Q: The target is a DUF6630 family protein from Riemerella anatipestifer, with this sequence: MHNGLTFNSDWKVDYDDLSQFISEEIQQEFTIKDKEMWQIAEKIEKESDFTMLNIDTQMDSYSLFICEKSEKERILEIARKLDFPIEAHF

The starting design is an 89-residue minibinder: LNMKIKFLKKLSKNKYRYQATLKDMIVEFTLEFLPGKVILGGIYYTPNPKMSDRDNYIAAKLIASIVEILVKQEYPKSKILVSPVKKKQ

A model of the two together, with the target as the first chain:
Amino acid sequence: MHNGLTFNSDWKVDYDDLSQFISEEIQQEFTIKDKEMWQIAEKIEKESDFTMLNIDTQMDSYSLFICEKSEKERILEIARKLDFPIEAHF
Amino acid sequence: LNMKIKFLKKLSKNKYRYQATLKDMIVEFTLEFLPGKVILGGIYYTPNPKMSDRDNYIAAKLIASIVEILVKQEYPKSKILVSPVKKKQ
Repeated sequence: MHNGLTFNSDWKVDYDDLSQFISEEIQQEFTIKDKEMWQIAEKIEKESDFTMLNIDTQMDSYSLFICEKSEKERILEIARKLDFPIEAHF
Repeated sequence: LNMKIKFLKKLSKNKYRYQATLKDMIVEFTLEFLPGKVILGGIYYTPNPKMSDRDNYIAAKLIASIVEILVKQEYPKSKILVSPVKKKQ
């Protein structure tokens, strides 16, 4: 049983909680120094085989989904077919 | 996002079965309410024959992710535990 498929937070992100989520998803230690989400997403891609996507809830909140880089384009294509609001930009 | 959630049945006092439908994808799940937590489990998708096994799994995970978000919004003070998404046999 896992803690969740997504990381969900308001705009004031607890970076210790986010670091733990990312570490569990990419299966390696990951510590966040950077405060902006695009910087965190870039670091994930630079340091791992994973990427971070955002589910647009149309609120001042984050719903973050982590997947393998190799699956990114397929996930975005399936999301488009479902009209599912997931995006690769922050 | 035009996802429809349908109540299916009560499994026990604090345990309920639901169905989420989005486009041609059907995902069933269970919510179990315990002190301080909600278990989002029993997550099974019905394979869509028009899609590969891989694509079905991807679609089901996306749908389960929205269900998780909705549960977290409805029960913000509870810890939400999520089970793996599985193919319905």

How does it sit?

A: Every structure and binding effect here is computed, and nothing is measured. The binder's helix lies across the target, with I58, L62 and I66 on a hydrophobic patch that includes target I75, I78, A79 and F84. Binder K23, R54 and D55 form salt bridges with target D83, E71 and R74, respectively. Binder E68 and V82 hydrogen-bond to the target's N-terminal loop.

Q: The first trial pairs M25Q, in a strand, with A64I, in the helix. The old residues only graze target L82 and L5, respectively. Do the swaps strengthen, weaken or preserve binding?

A: They strengthen it, by this estimate, and both enter the baseline. Q25 still grazes target L82, while I64 packs against target L5, although binder E68 leaves L5 and K72 loses its contacts. The larger hydrophobic side chain may help, but neither swap is isolated.

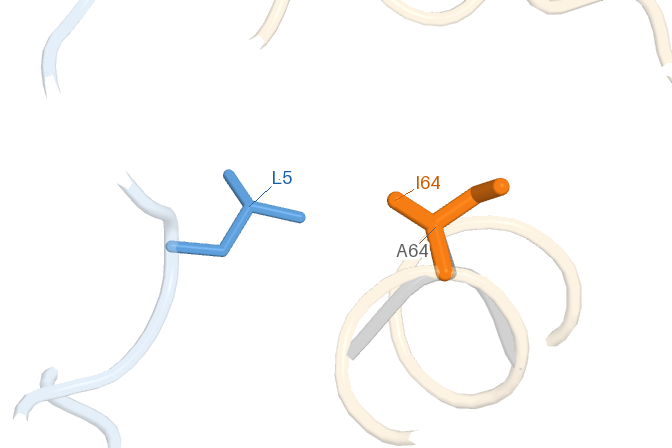
A64I beside target L5, with the old side chain gray, the new one orange and target residues blue. Dashes in these pictures mark polar contacts in a single prediction; the text follows the consensus of the predictions, so the two can differ.

Q: Binder E68 rests on target G4 and T6, hydrogen-bonding to T6 and the backbone of L5 and T6. Does E68R impair binding?

A: Yes, predicted binding is badly impaired, so E68 stays. Arginine only brushes target F21, and binder I39, I64 and L81 lose their hold on the N-terminal loop. A long, positive hydrogen-bond donor probably cannot replace a carboxylate that accepts bonds from this loop.

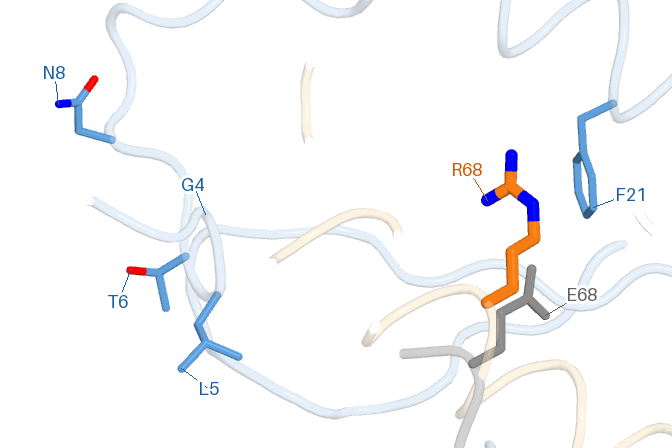
E68R with target G4, L5, T6, N8 and F21.

Q: Binder K6, in a strand, and S78, in a loop, make no lasting target contact. Would K6E with S78K tighten or loosen the grip?

A: Neither, the prediction says, and the baseline stands. Both new residues also stay clear of the target. Binder R54 regains its salt bridge with target E71, without evident benefit.

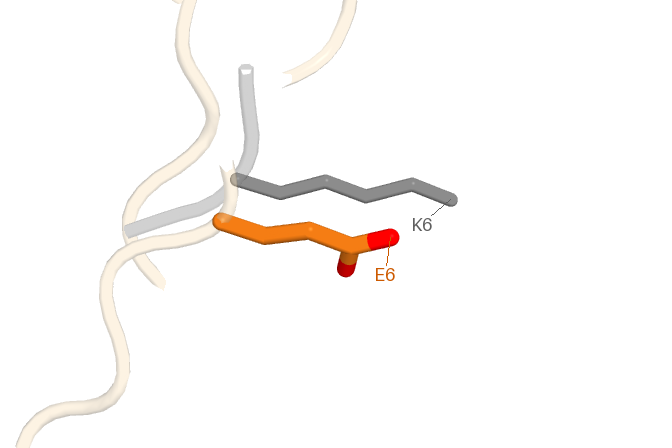
K6E, with no target residue close enough to draw.

Q: Binder G41 lies in a loop without a steady target contact. What is the expected outcome of G41P?

A: Binding is likely improved, and P41 is carried forward. Proline just brushes target M1. Binder K61 and E68 now pack on target L5, and K72 on target N8, while binder V82 leaves L5. Proline restricts the backbone, so it may steady the binder's loop in a useful shape.

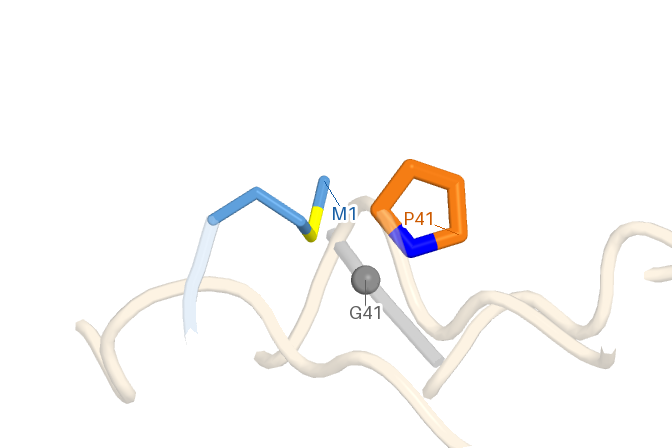
G41P beside target M1.

Q: Binder E68 now packs on target G4 and L5 alongside its hydrogen bonds. What is your estimate for E68L?

A: Much weaker binding, by this estimate, so it is dropped. Leucine keeps the packing but cannot make those hydrogen bonds, and the backbone bond between binder I80 and target G4 also goes. Packing alone seems insufficient here.

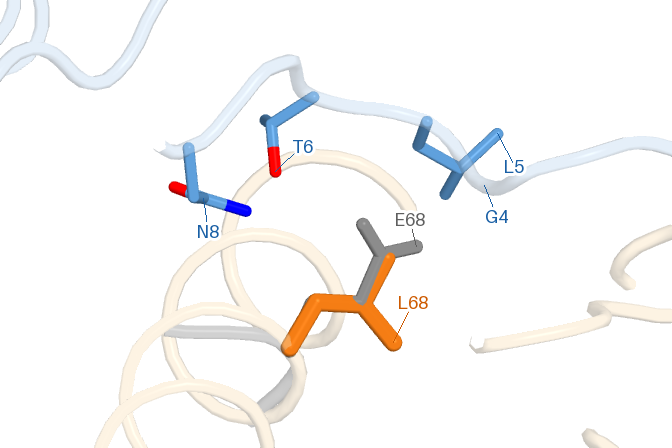
E68L with target G4, L5, T6 and N8.

Q: Binder M51, in a loop, lightly touches target I78. Does M51I impair binding?

A: No, predicted binding is left intact, and the baseline keeps M51. Isoleucine makes no steady contact, suggesting that the light touch contributes little.

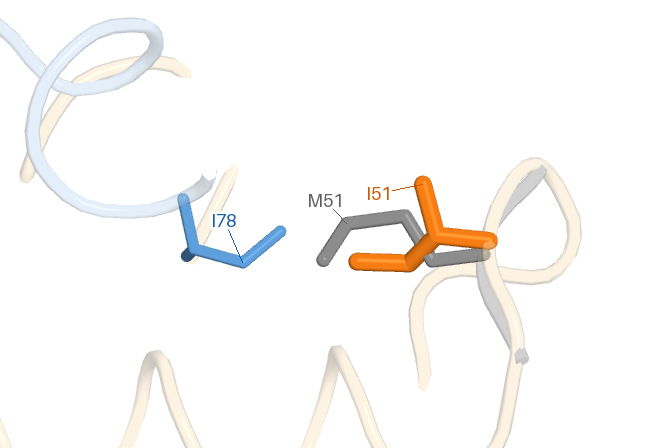
M51I near target I78.

Q: Binder Q19 sits in a strand with no regular target partner. Would Q19R tighten or loosen the grip?

A: Neither, likely, and it is not adopted. Arginine finds no partner either, which probably explains why the added charge makes little difference.

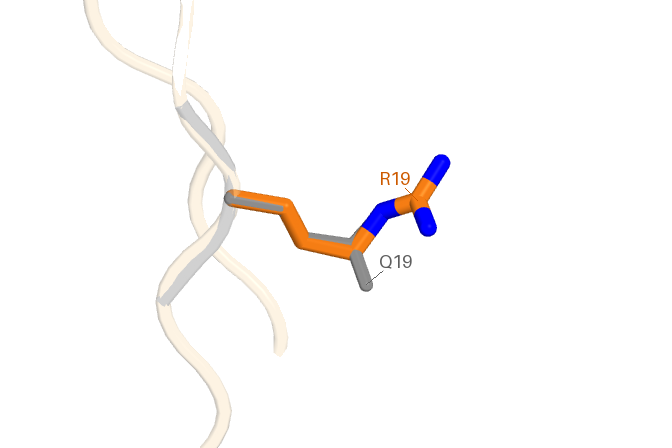
Q19R, with no target residue close enough to draw.

Q: Binder K23 packs on target L82 and D83, forming a salt bridge with D83, while binder I64 packs on target L5. What is expected from K23I with I64F?

A: Binding is likely impaired, and neither is kept. I23 touches only target L82, with no charge to pair with D83. F64 still meets target L5, but the backbone bond from binder I80 to target G4 disappears, while binder K72 gains a bond to target N3. The lost salt bridge, the bulkier ring or both could be responsible.

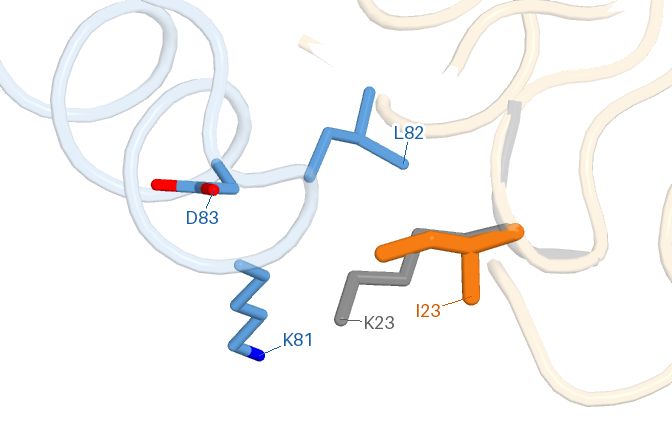
K23I with target K81, L82 and D83.

Q: Does E68A, at the binder glutamate bonded to target L5 and T6, strengthen, weaken or preserve binding?

A: It weakens it sharply, by this estimate, and is set aside. Alanine makes no steady contact, and binder I80 and S83 lose target G4 and M1. With arginine, leucine and alanine all faring poorly, the glutamate's hydrogen bonds appear to anchor the target's loop.

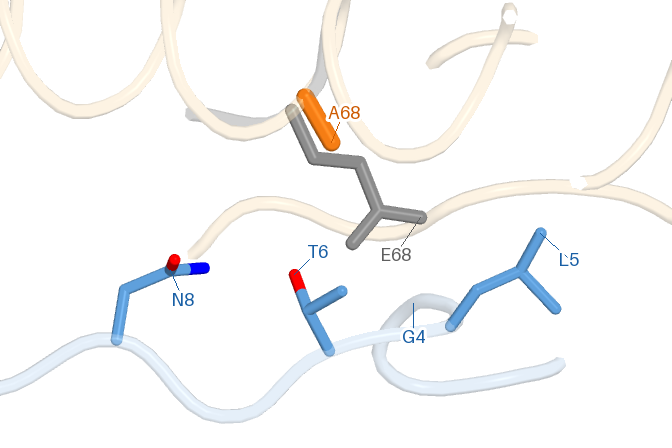
E68A with target G4, L5, T6 and N8.

Q: Binder Q25 now packs on target L82, and binder S65, in the helix, skims target L5, T6, I55, F65 and F84. Does Q25M with S65F impair binding?

A: No, modelled binding is about the same, so the baseline holds. M25 only grazes target L82. The new phenylalanine packs on target L5, T6, I55 and F65, but binder K61 and I64 come off L5 as binder V82 returns to it. Gains and losses may cancel.

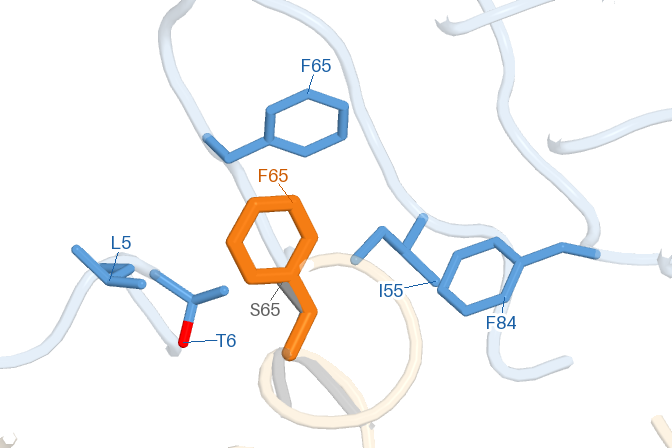
S65F among target L5, T6, I55, F65 and F84.

Q: Binder L22, in a strand, packs on target L82, and binder E68 bonds to target L5 and T6. Would L22R with E68T tighten or loosen the grip?

A: Loosen it, in the prediction, so both are discarded. T68 retains a hydrogen bond to target T6 but none to the backbone. R22 packs on target L82 and F84, bonds to L82's backbone and takes over the D83 salt bridge from binder K23. The reduced bonding at binder position 68 is a plausible cause, though the pair cannot be separated.

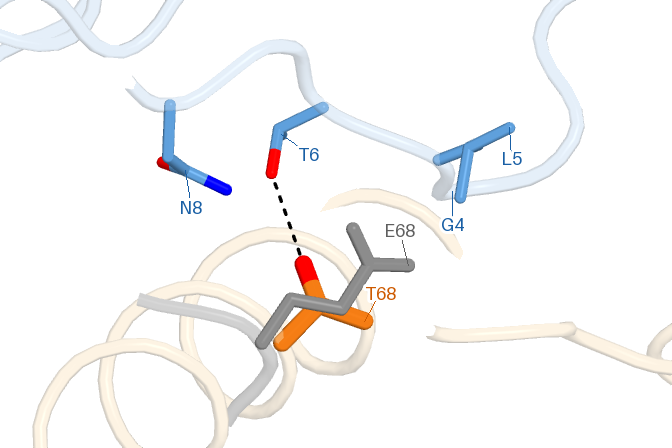
E68T with target G4, L5, T6 and N8.

Q: Binder L62 packs from the helix onto target A79 and F84. What is the expected outcome of L62V?

A: Binding is likely far poorer, and L62 stays. Valine touches target L82, F84 and I86 but misses A79, and binder K23 loses its salt bridge. The shorter, branched side chain may fit the patch poorly enough to shift the binder.

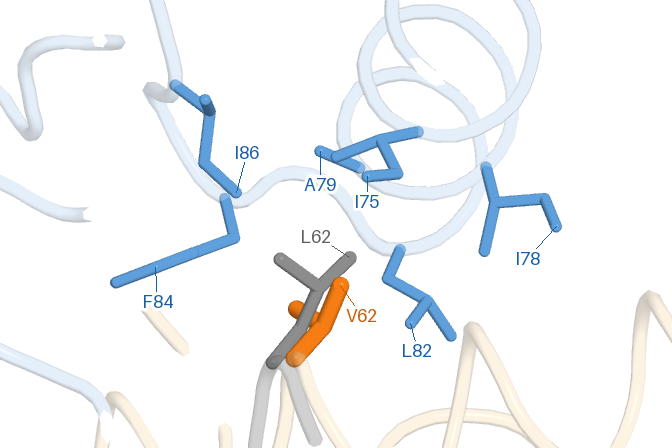
L62V with target I75, I78, A79, L82, F84 and I86.

Q: The binder's strand residues L22 and I39 pack on target L82 and M1, respectively. How do you estimate L22F with I39K?

A: They weaken binding, by this estimate, and are not retained. Each keeps its partner, but binder L1 leaves target F84 and binder K23 loses target D83. The ring might crowd its neighbours, or lysine might suit target M1 poorly; this trial cannot tell which.

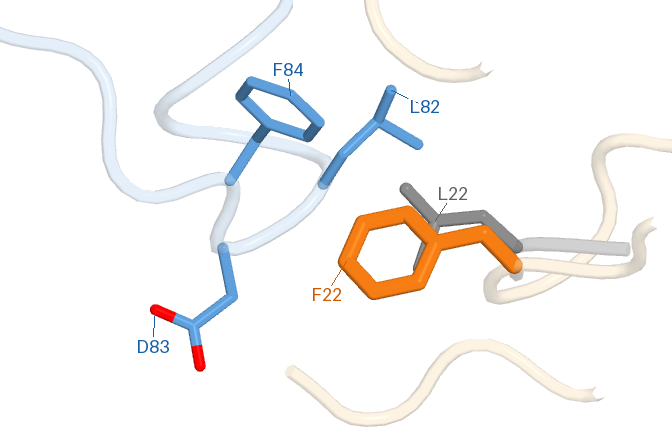
L22F with target L82, D83 and F84.

Q: Binder I64 rests against target L5. Does I64H impair binding?

A: Yes, severely in the prediction, so I64 remains. Histidine still reaches target L5, but binder I80 and S83 lose target G4 and M1. The I80 bond also vanished in the trial containing I64F, so a ring here may unsettle the target's loop.

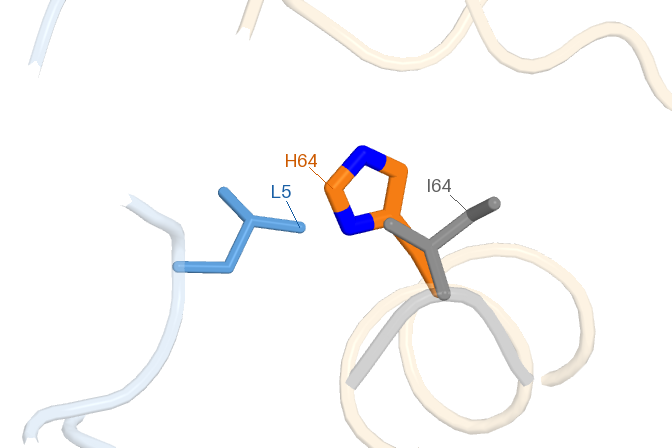
I64H beside target L5.

Q: Binder I66, in the helix, packs on target F84. Would I66T tighten or loosen the grip?

A: Neither, likely, and the baseline is unchanged. The smaller, polar threonine hardly reaches target F84, so isoleucine's packing there seems dispensable.

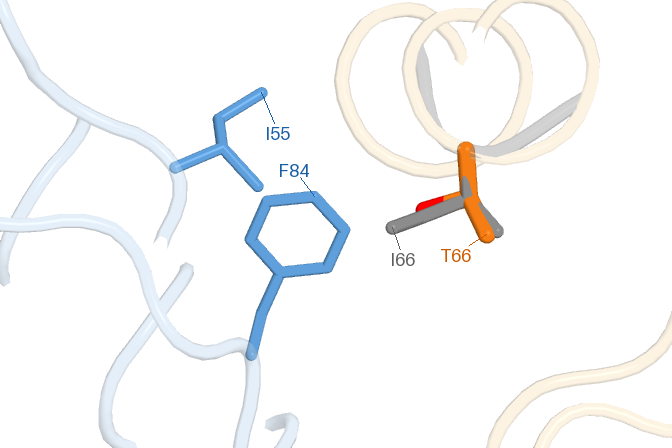
I66T with target I55 and F84.

Q: What is expected from I66Q, at that same contact with target F84?

A: Binding is likely improved, and Q66 joins the baseline. Glutamine packs on target F84 as isoleucine does, so the contacts do not explain the gain. Unlike isoleucine and threonine, it is unbranched near the backbone, which may suit the helix better.

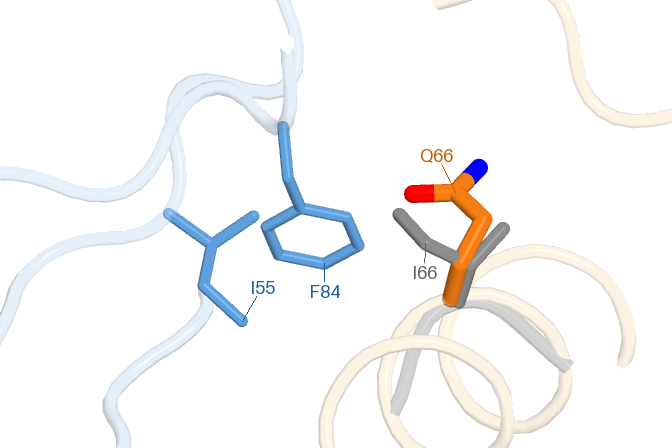
I66Q with target I55 and F84.

Q: Binder L62 sits against target A79 and F84. Does L62F strengthen, weaken or preserve binding?

A: It weakens it greatly, by this estimate, and is left out. Phenylalanine keeps both partners and adds target I75, I78 and I86, so more contact need not mean a better fit. Given the valine result, the patch seems to require leucine's size and shape.

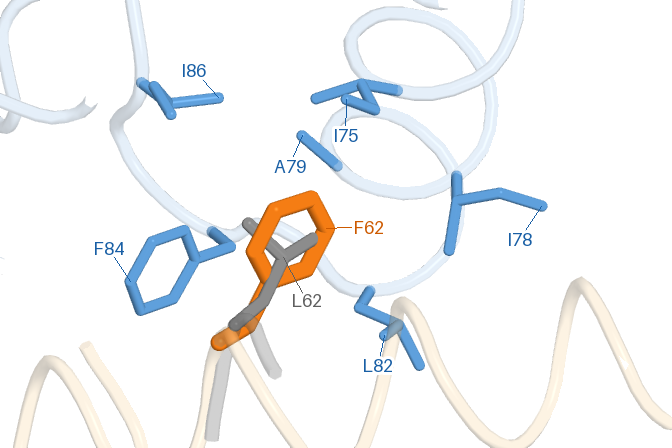
L62F with target I75, I78, A79, L82, F84 and I86.

Q: Binder V82, in a strand, packs on target G4 and shares a backbone hydrogen bond with target H2. Does V82G impair binding?

A: No, computed binding is left intact, though V82 stays in the baseline. Glycine loses the packing, and binder S83 leaves target M1, but the backbone bond survives. That bond needs no side chain, which may explain the tolerance.

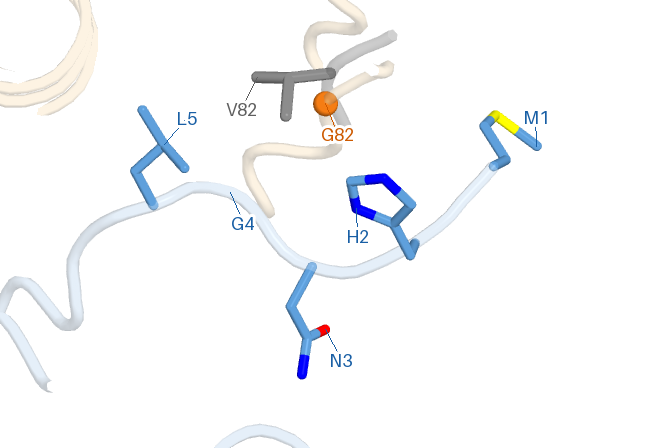
V82G with target M1, H2, N3, G4 and L5.

Q: Which design is best overall?

A: The one carrying M25Q, G41P, A64I and I66Q, predicted to bind far better than the start, with a confidently modelled interface: LNMKIKFLKKLSKNKYRYQATLKDQIVEFTLEFLPGKVILPGIYYTPNPKMSDRDNYIAAKLIISQVEILVKQEYPKSKILVSPVKKKQ

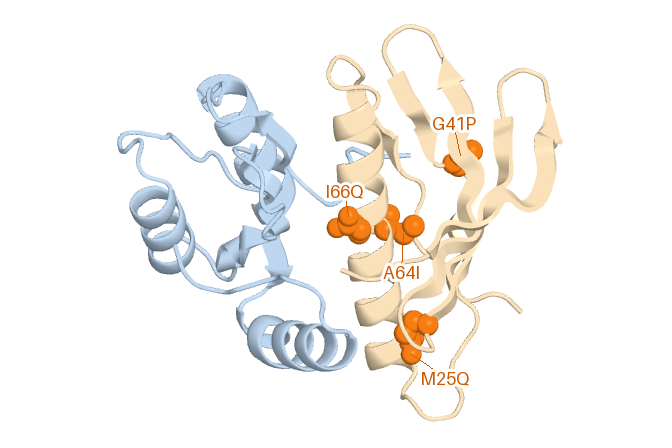
The final complex, with the target pale blue, the binder pale orange and side chains that differ from the start as orange spheres.

Q: What does this target want from a binder?

A: The predictions favor glutamate at binder position 68, hydrogen-bonding to target L5 and T6, and leucine at 62, fitted against target A79 and F84. They also favor isoleucine at 64 against target L5, proline at 41 and glutamine at 66 beside target F84.

Around these, binder I58 and I69 supply hydrophobic packing, R54 and D55 supply salt bridges, and I80 and V82 pair with the target's backbone, though the need for these contacts is untested. Keeping binder K23's salt bridge with target D83 looks prudent, since it is lost in several poorer designs, always alongside other changes.

The predictions argue against giving up the carboxylate at 68, putting valine or phenylalanine at 62, or placing histidine at 64. The swaps tried away from the interface, at binder positions 6, 19 and 78, offer no expected gain.